# Fitting a nanobody to a mixed surface on an inhibitor I9 domain

How does a binder cover greasy side chains when they sit among charges and hydrogen-bonding groups? Burying the hydrophobic ones is favorable, but any polar group buried with them gives up its water and needs a new partner. That was the problem posed by a patch of strands and loops on an inhibitor I9 domain-containing protein from Cryptococcus.

Target sequence: MQINTRPLYALILLVTVSFLAYAYYHFPSTQLVVLDTMPEQNIIVQFKKTSSSDERQKAISELTSKGAKIVSDDHVDSKLMPFITVSYPKSDFSALENQFGGGSHNAINHLEADQEVRIQ

Starting nanobody: QVQLQESGGGLVQAGGSLRLSCAASGYISSDFVLGWYRQAPGKEREFVAAINYDGETEYADSVKGRFTISRDNAKNTVYLQMNSLKPEDTAVYYCAAFNFRRNAFFYWGQGTQVTVSS

All structures and outcomes here came from computation, with nothing measured at the bench. Residues are numbered sequentially along each chain, not by an antibody scheme. Each variant was made from, and compared with, the best design so far, called the parent.

In the starting model, the binder's CDR3 laid F98 on target M81, F100 on target Q46, K49, M81 and P82, and F106 on target I44 and F83. From CDR2, E58 hydrogen-bonded to target S78 and the backbone of K79, while the binder's framework F47 rested on target H75 and M81.

## CDR3 and the target's strands

Put simply, N52G+R101G was predicted to make the nanobody stick more tightly, and it became the parent. Binder position 52, in CDR2, only grazed target L80 before and after, as did position 101, in CDR3, with target N109. The contacts therefore did not explain the gain. Glycine may have let either loop settle more comfortably, but neither swap was tested alone.

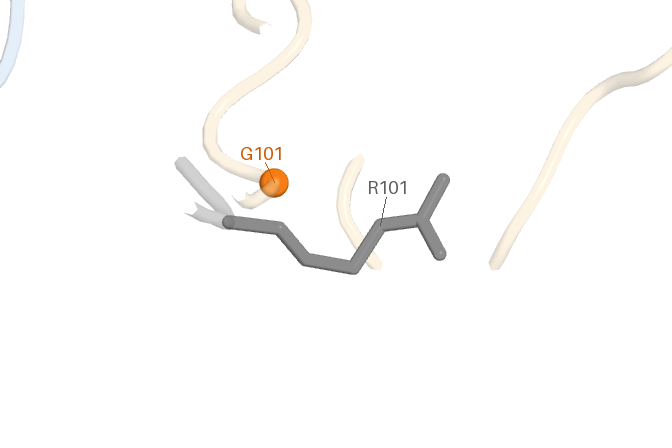
R101G, with no target residue near enough to draw; close-ups show old side chains in gray, new ones in orange and target residues in blue. Only one of the repeated predictions is pictured each time, with dashes for its possible hydrogen bonds; the text follows the consensus of the predictions, so the two can differ.

In the modelled complex, R102S enhanced affinity, and it too was kept. Neither residue at this CDR3 position held a steady contact with the target. Elsewhere, binder R45 gained a hydrogen bond to the backbone of target Q115, and binder F106 packed against target E112. Trimming a long, charged side chain may have helped indirectly, by letting its neighbors seat better.

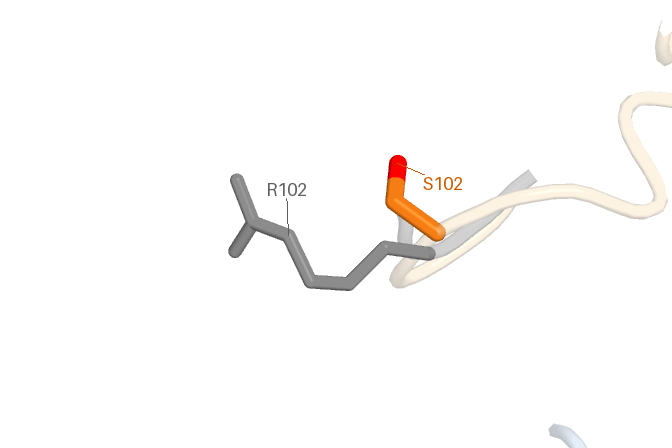
R102S, with no target residue close enough to appear.

As far as predicted binding went, F98Y+N99Y was neutral, so the parent stayed. Binder Y98 kept the contact with target M81, added Q46 and F83, and hydrogen-bonded to Q46 and the backbone of P82. Binder position 99 held its backbone hydrogen bond to target Q46. However, the pose shifted, taking binder F100 off target M81 and binder F106 off target Q46. Gains and losses may have cancelled.

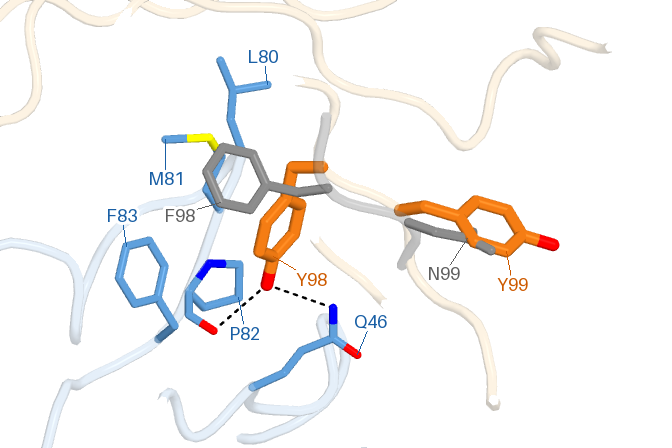
F98Y+N99Y beside target Q46, L80, M81, P82 and F83.

F98L+A104T+F106G was predicted to loosen the nanobody's hold and was dropped. Binder F106 had packed on target I44, Q46 and E112, whereas glycine made no steady contact. Binder L98 hardly reached target M81, and T104 lacked the backbone hydrogen bond that alanine had made to target H110. The pose moved too. Removing two rings at once probably left too little to cover the hydrophobic surface.

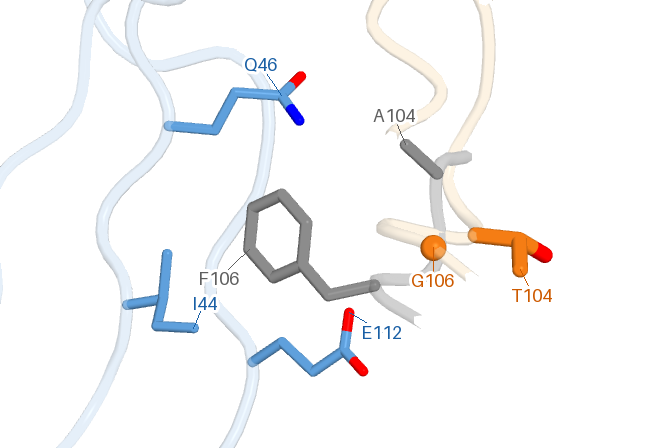
F106G and A104T with target I44, Q46 and E112.

For the modelled complex, F98I+F106L was an affinity-reducing change, and the parent was retained. Binder I98 packed on target F83 instead of M81. Binder L106 kept target I44 and the backbone hydrogen bond to E112, but no longer packed on Q46 or E112. Both replacements were hydrophobic, which suggested that shape and reach mattered at one or both positions.

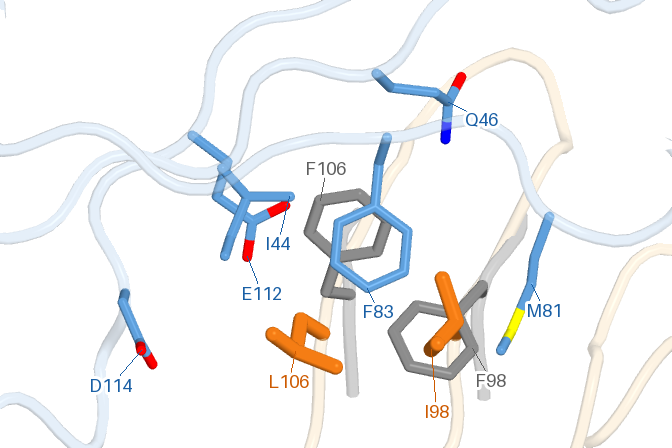
F106L and F98I among target I44, Q46, M81, F83, E112 and D114.

For predicted binding, N99D+G101R was detrimental and was set aside. Binder D99 lost the backbone hydrogen bond to target Q46, and the restored R101 found no steady partner. Binder A104 also lost its backbone bond to target H110. Since both bonds involved the binder's main chain, the swaps may have disturbed the shape of CDR3.

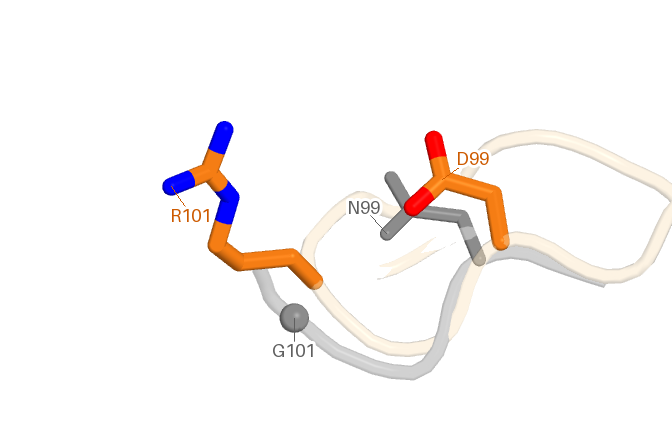
N99D+G101R, with no target residue within drawing range.

## CDR2 and the loop around target L80

G52I, in short, was expected to make the nanobody stick less tightly, and glycine stayed. Isoleucine packed on target L80, which glycine had only brushed. But the pose shifted, pulling binder V33 off target L80 and binder A50 off target M81. The branched side chain seemed to act as a wedge, making one contact at the expense of others.

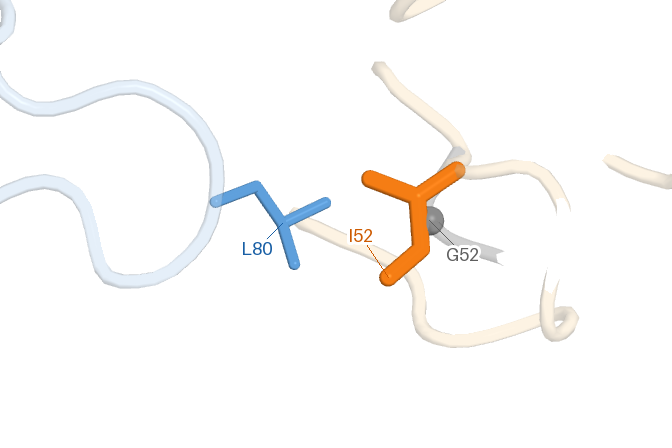
G52I next to target L80.

In the computed complex, G52E+E56D reduced affinity sharply and was discarded. Both binder positions had only skimmed target L80. Now binder E52 packed on it and formed a salt bridge with target K49, while binder D56 formed another with target K79. The pose shifted, and binder R45 and Y94 lost their contacts with target Q115 and V117. Exposed salt bridges often yield little because water competes for the charges, and these may not have repaid the displacement.

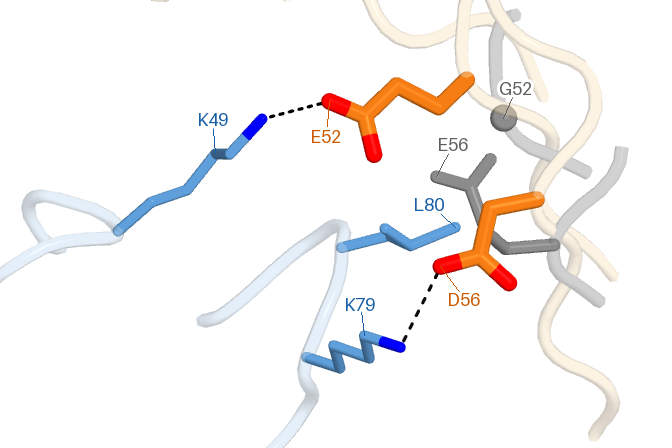
G52E+E56D with target K49, K79 and L80.

## Around target I44 and M81

As for binding, F98L+N103Q+F106S was predicted to be detrimental, leaving the parent in place. Binder S106 hydrogen-bonded to target E112 but gave up the ring's packing on I44, Q46 and E112. Binder L98 moved from target M81 to F83, and position 103 had no steady contact either way. An extra hydrogen bond was apparently poor compensation for the lost packing.

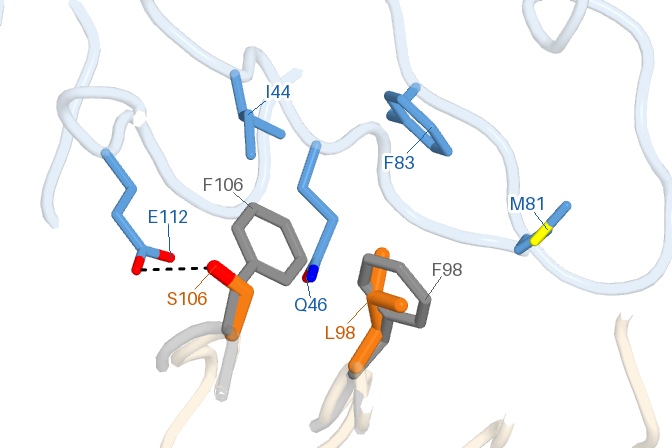
F106S and F98L near target I44, Q46, M81, F83 and E112.

A50V+I51F+S102R was predicted to make the nanobody stick far less tightly and went no further. In the parent, binder A50 packed on target M81, I51 lay at the fringe of target L80, and S102 had no steady contact. The variant could not be placed with confidence, so its contacts were unknown. Extra bulk in CDR2 may have crowded the target loop, and S102R also undid an earlier gain.

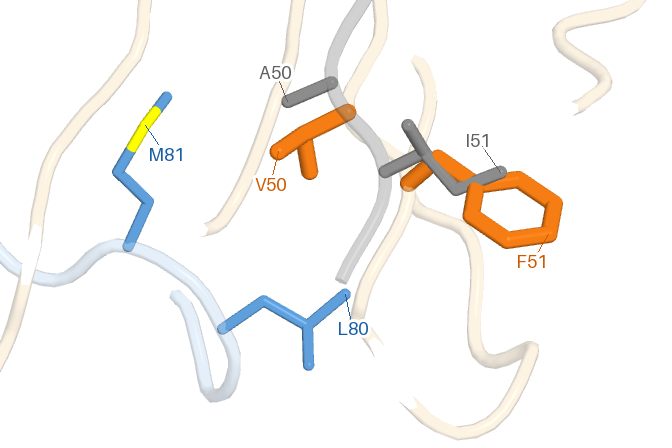
A50V and I51F beside target L80 and M81.

## CDR3 from target K49 to E112

In the predicted complex, F100Y+F105K+F106L was affinity-enhancing, and it became the parent. Binder Y100 kept the ring's packing on target Q46, K49, M81 and P82, and added hydrogen bonds to the backbone of target F47 and P82. Tyrosine suits such a spot because its hydroxyl can satisfy main-chain groups beside the ring.

Binder K105 formed a salt bridge with target E112, which phenylalanine had scarcely touched. Binder L106 retained only target I44, although binder F98 now reached target F83 as well. The credit could not be divided, but leucine at 106 was evidently tolerable in this company.

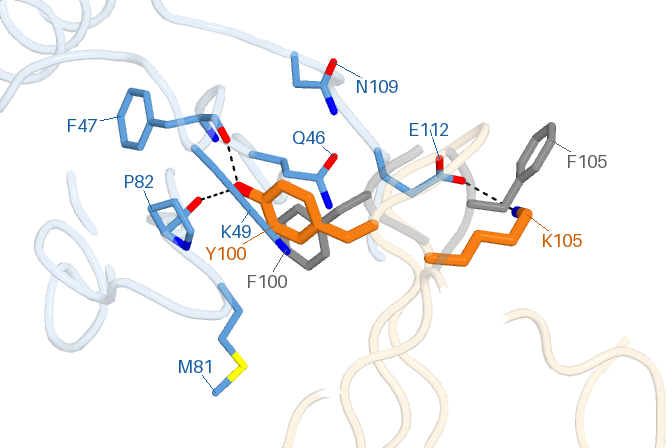
F100Y and F105K with target Q46, F47, K49, M81, P82, N109 and E112.

Where predicted binding was concerned, E56V+F98L+N103Y was strongly detrimental and was not kept. No reliable pose emerged. In the parent, binder E56 and N103 made only glancing contacts, whereas F98 spanned target I44, Q46, M81 and F83. Losing that central ring was a plausible cause, though it was not isolated.

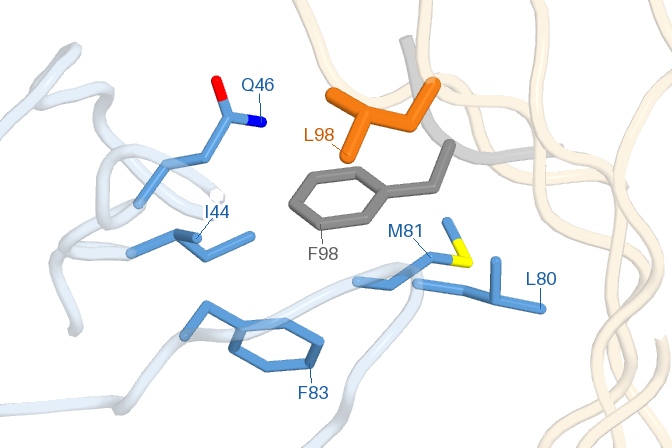
F98L amid target I44, Q46, L80, M81 and F83.

Put simply, Y100D+G101S+N103Y was expected to weaken the grip greatly, so the parent stood. Binder D100 packed only on target K49, losing the tyrosine's other packing and both hydrogen bonds. Binder S101 lacked glycine's backbone bond to target H110, Y103 found no steady partner, and the pose shifted. A short carboxylate probably could not replace a ring, even beside a lysine.

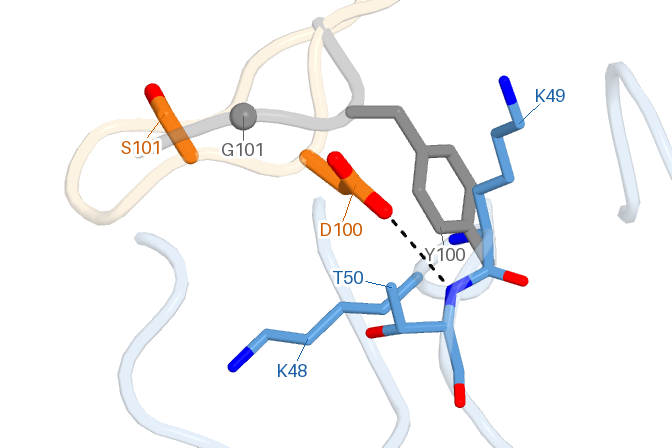
Y100D and G101S near target K48, K49 and T50, with the old binder laid onto the new pose.

For the modelled complex, F98Y+N99Y+A104P raised affinity, and it took over as parent. Binder Y98 packed on target I44, M81 and F83 and hydrogen-bonded to Q46. Where binder A104 had packed only on target Q46, proline also covered I44, H110 and E112. Binder Y99 hardly touched Q46, but G101 gained a backbone bond to it. Binder Y100 left target M81 and traded its bond to the P82 backbone for one to that of K49.

The two tyrosine swaps had been neutral earlier. Proline may have made the difference by adding packing and stiffening the loop, but the parent had also changed in between.

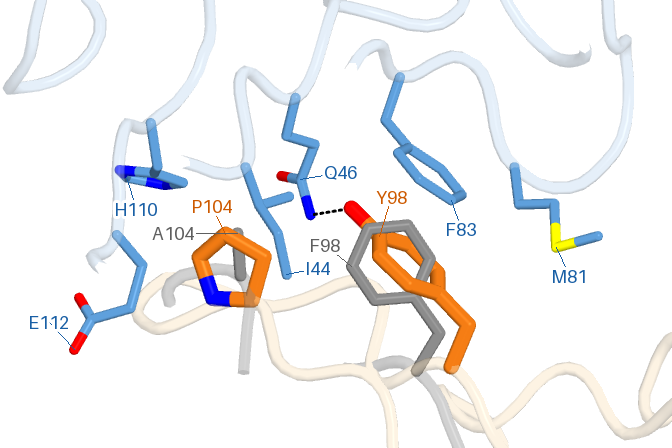
F98Y and A104P against target I44, Q46, M81, F83, H110 and E112.

In terms of predicted binding, Y100N+G101D+K105E was highly detrimental and was dropped. Binder N100 bonded to the backbone of target L80 but lost the packing on Q46, K49 and P82, along with both of tyrosine's hydrogen bonds. Binder D101 kept the backbone bond to target Q46. Position 105 only brushed target I44 before and after, so there was no salt bridge left to break. The missing ring again seemed the likeliest cause, though the added negative charge may have contributed.

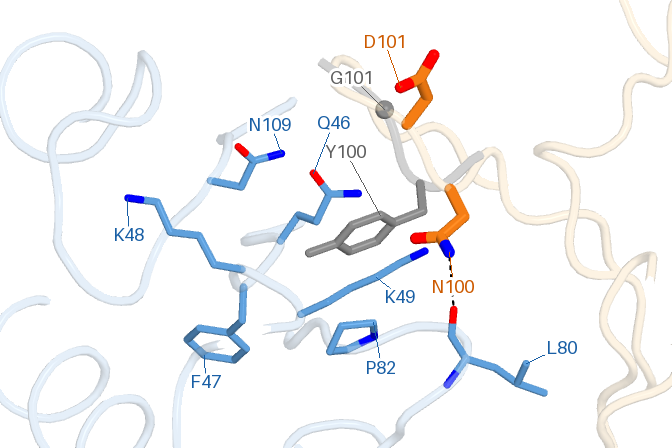
Y100N and G101D with target Q46, F47, K48, K49, L80, P82 and N109.

## CDR1 against target L80 and M81

V33L+E56G+S102T was predicted to make the nanobody stick much less tightly and was not carried forward. In the parent, binder V33 packed on target L80 and M81, E56 on target L80, and S102 on target H110. With no trustworthy pose for the variant, the cause stayed uncertain. Leucine or threonine may have overfilled a snug spot, and glycine removed a contacting side chain.

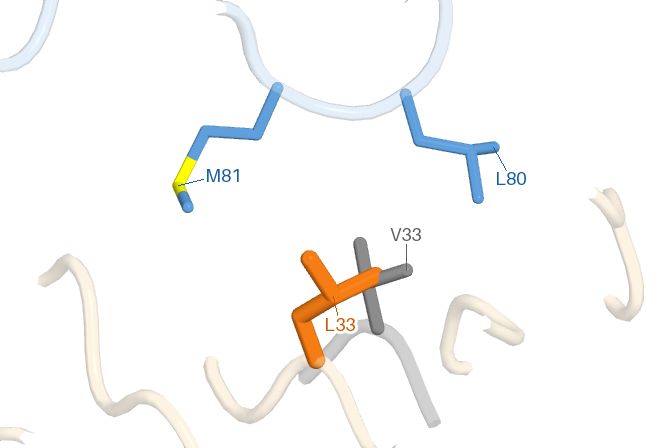
V33L beside target L80 and M81.

## What the target wants

The best design carried N52G, F98Y, N99Y, F100Y, R101G, R102S, A104P, F105K and F106L. It had a confidently modelled interface and was predicted to bind far better than the starting nanobody.

Final nanobody: QVQLQESGGGLVQAGGSLRLSCAASGYISSDFVLGWYRQAPGKEREFVAAIGYDGETEYADSVKGRFTISRDNAKNTVYLQMNSLKPEDTAVYYCAAYYYGSNPKLYWGQGTQVTVSS

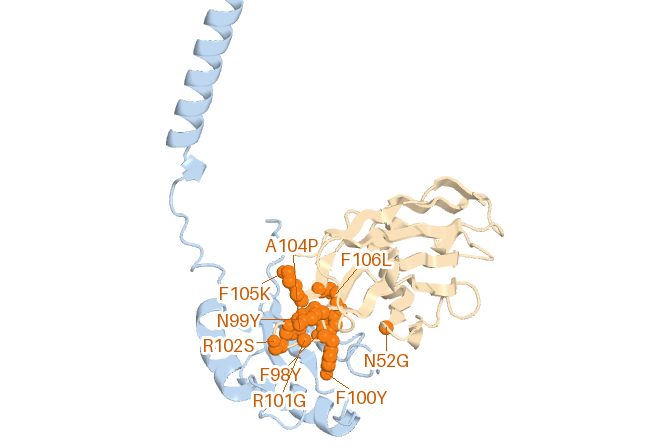
The final complex, with the target in pale blue, the binder in pale orange and side chains that differ from the start as orange spheres.

The predictions favored two aromatic anchors in CDR3, ideally with a hydroxyl. Binder Y98 covered target I44, M81 and F83 while bonding to Q46, and binder Y100 lay on target Q46, K49 and P82 while bonding to the backbone. Every variant that removed either ring fared worse, though always alongside other swaps. Around these anchors, the favored residues were compact: G101, S102 and P104, with the proline resting on the target's strands. Leucine sufficed at binder 106 in the right setting, while variants with glycine or serine there lost ground.

At the target's L80 loop, the models favored keeping binder V33 and F47 for packing, E56 against L80, and E58 for hydrogen bonds to S78 and the nearby backbone, with Y37 bonding to target H75. They argued against bulk at binder 52, arginine at 102, and new contacts, even salt bridges, that came at the cost of the existing hydrophobic fit.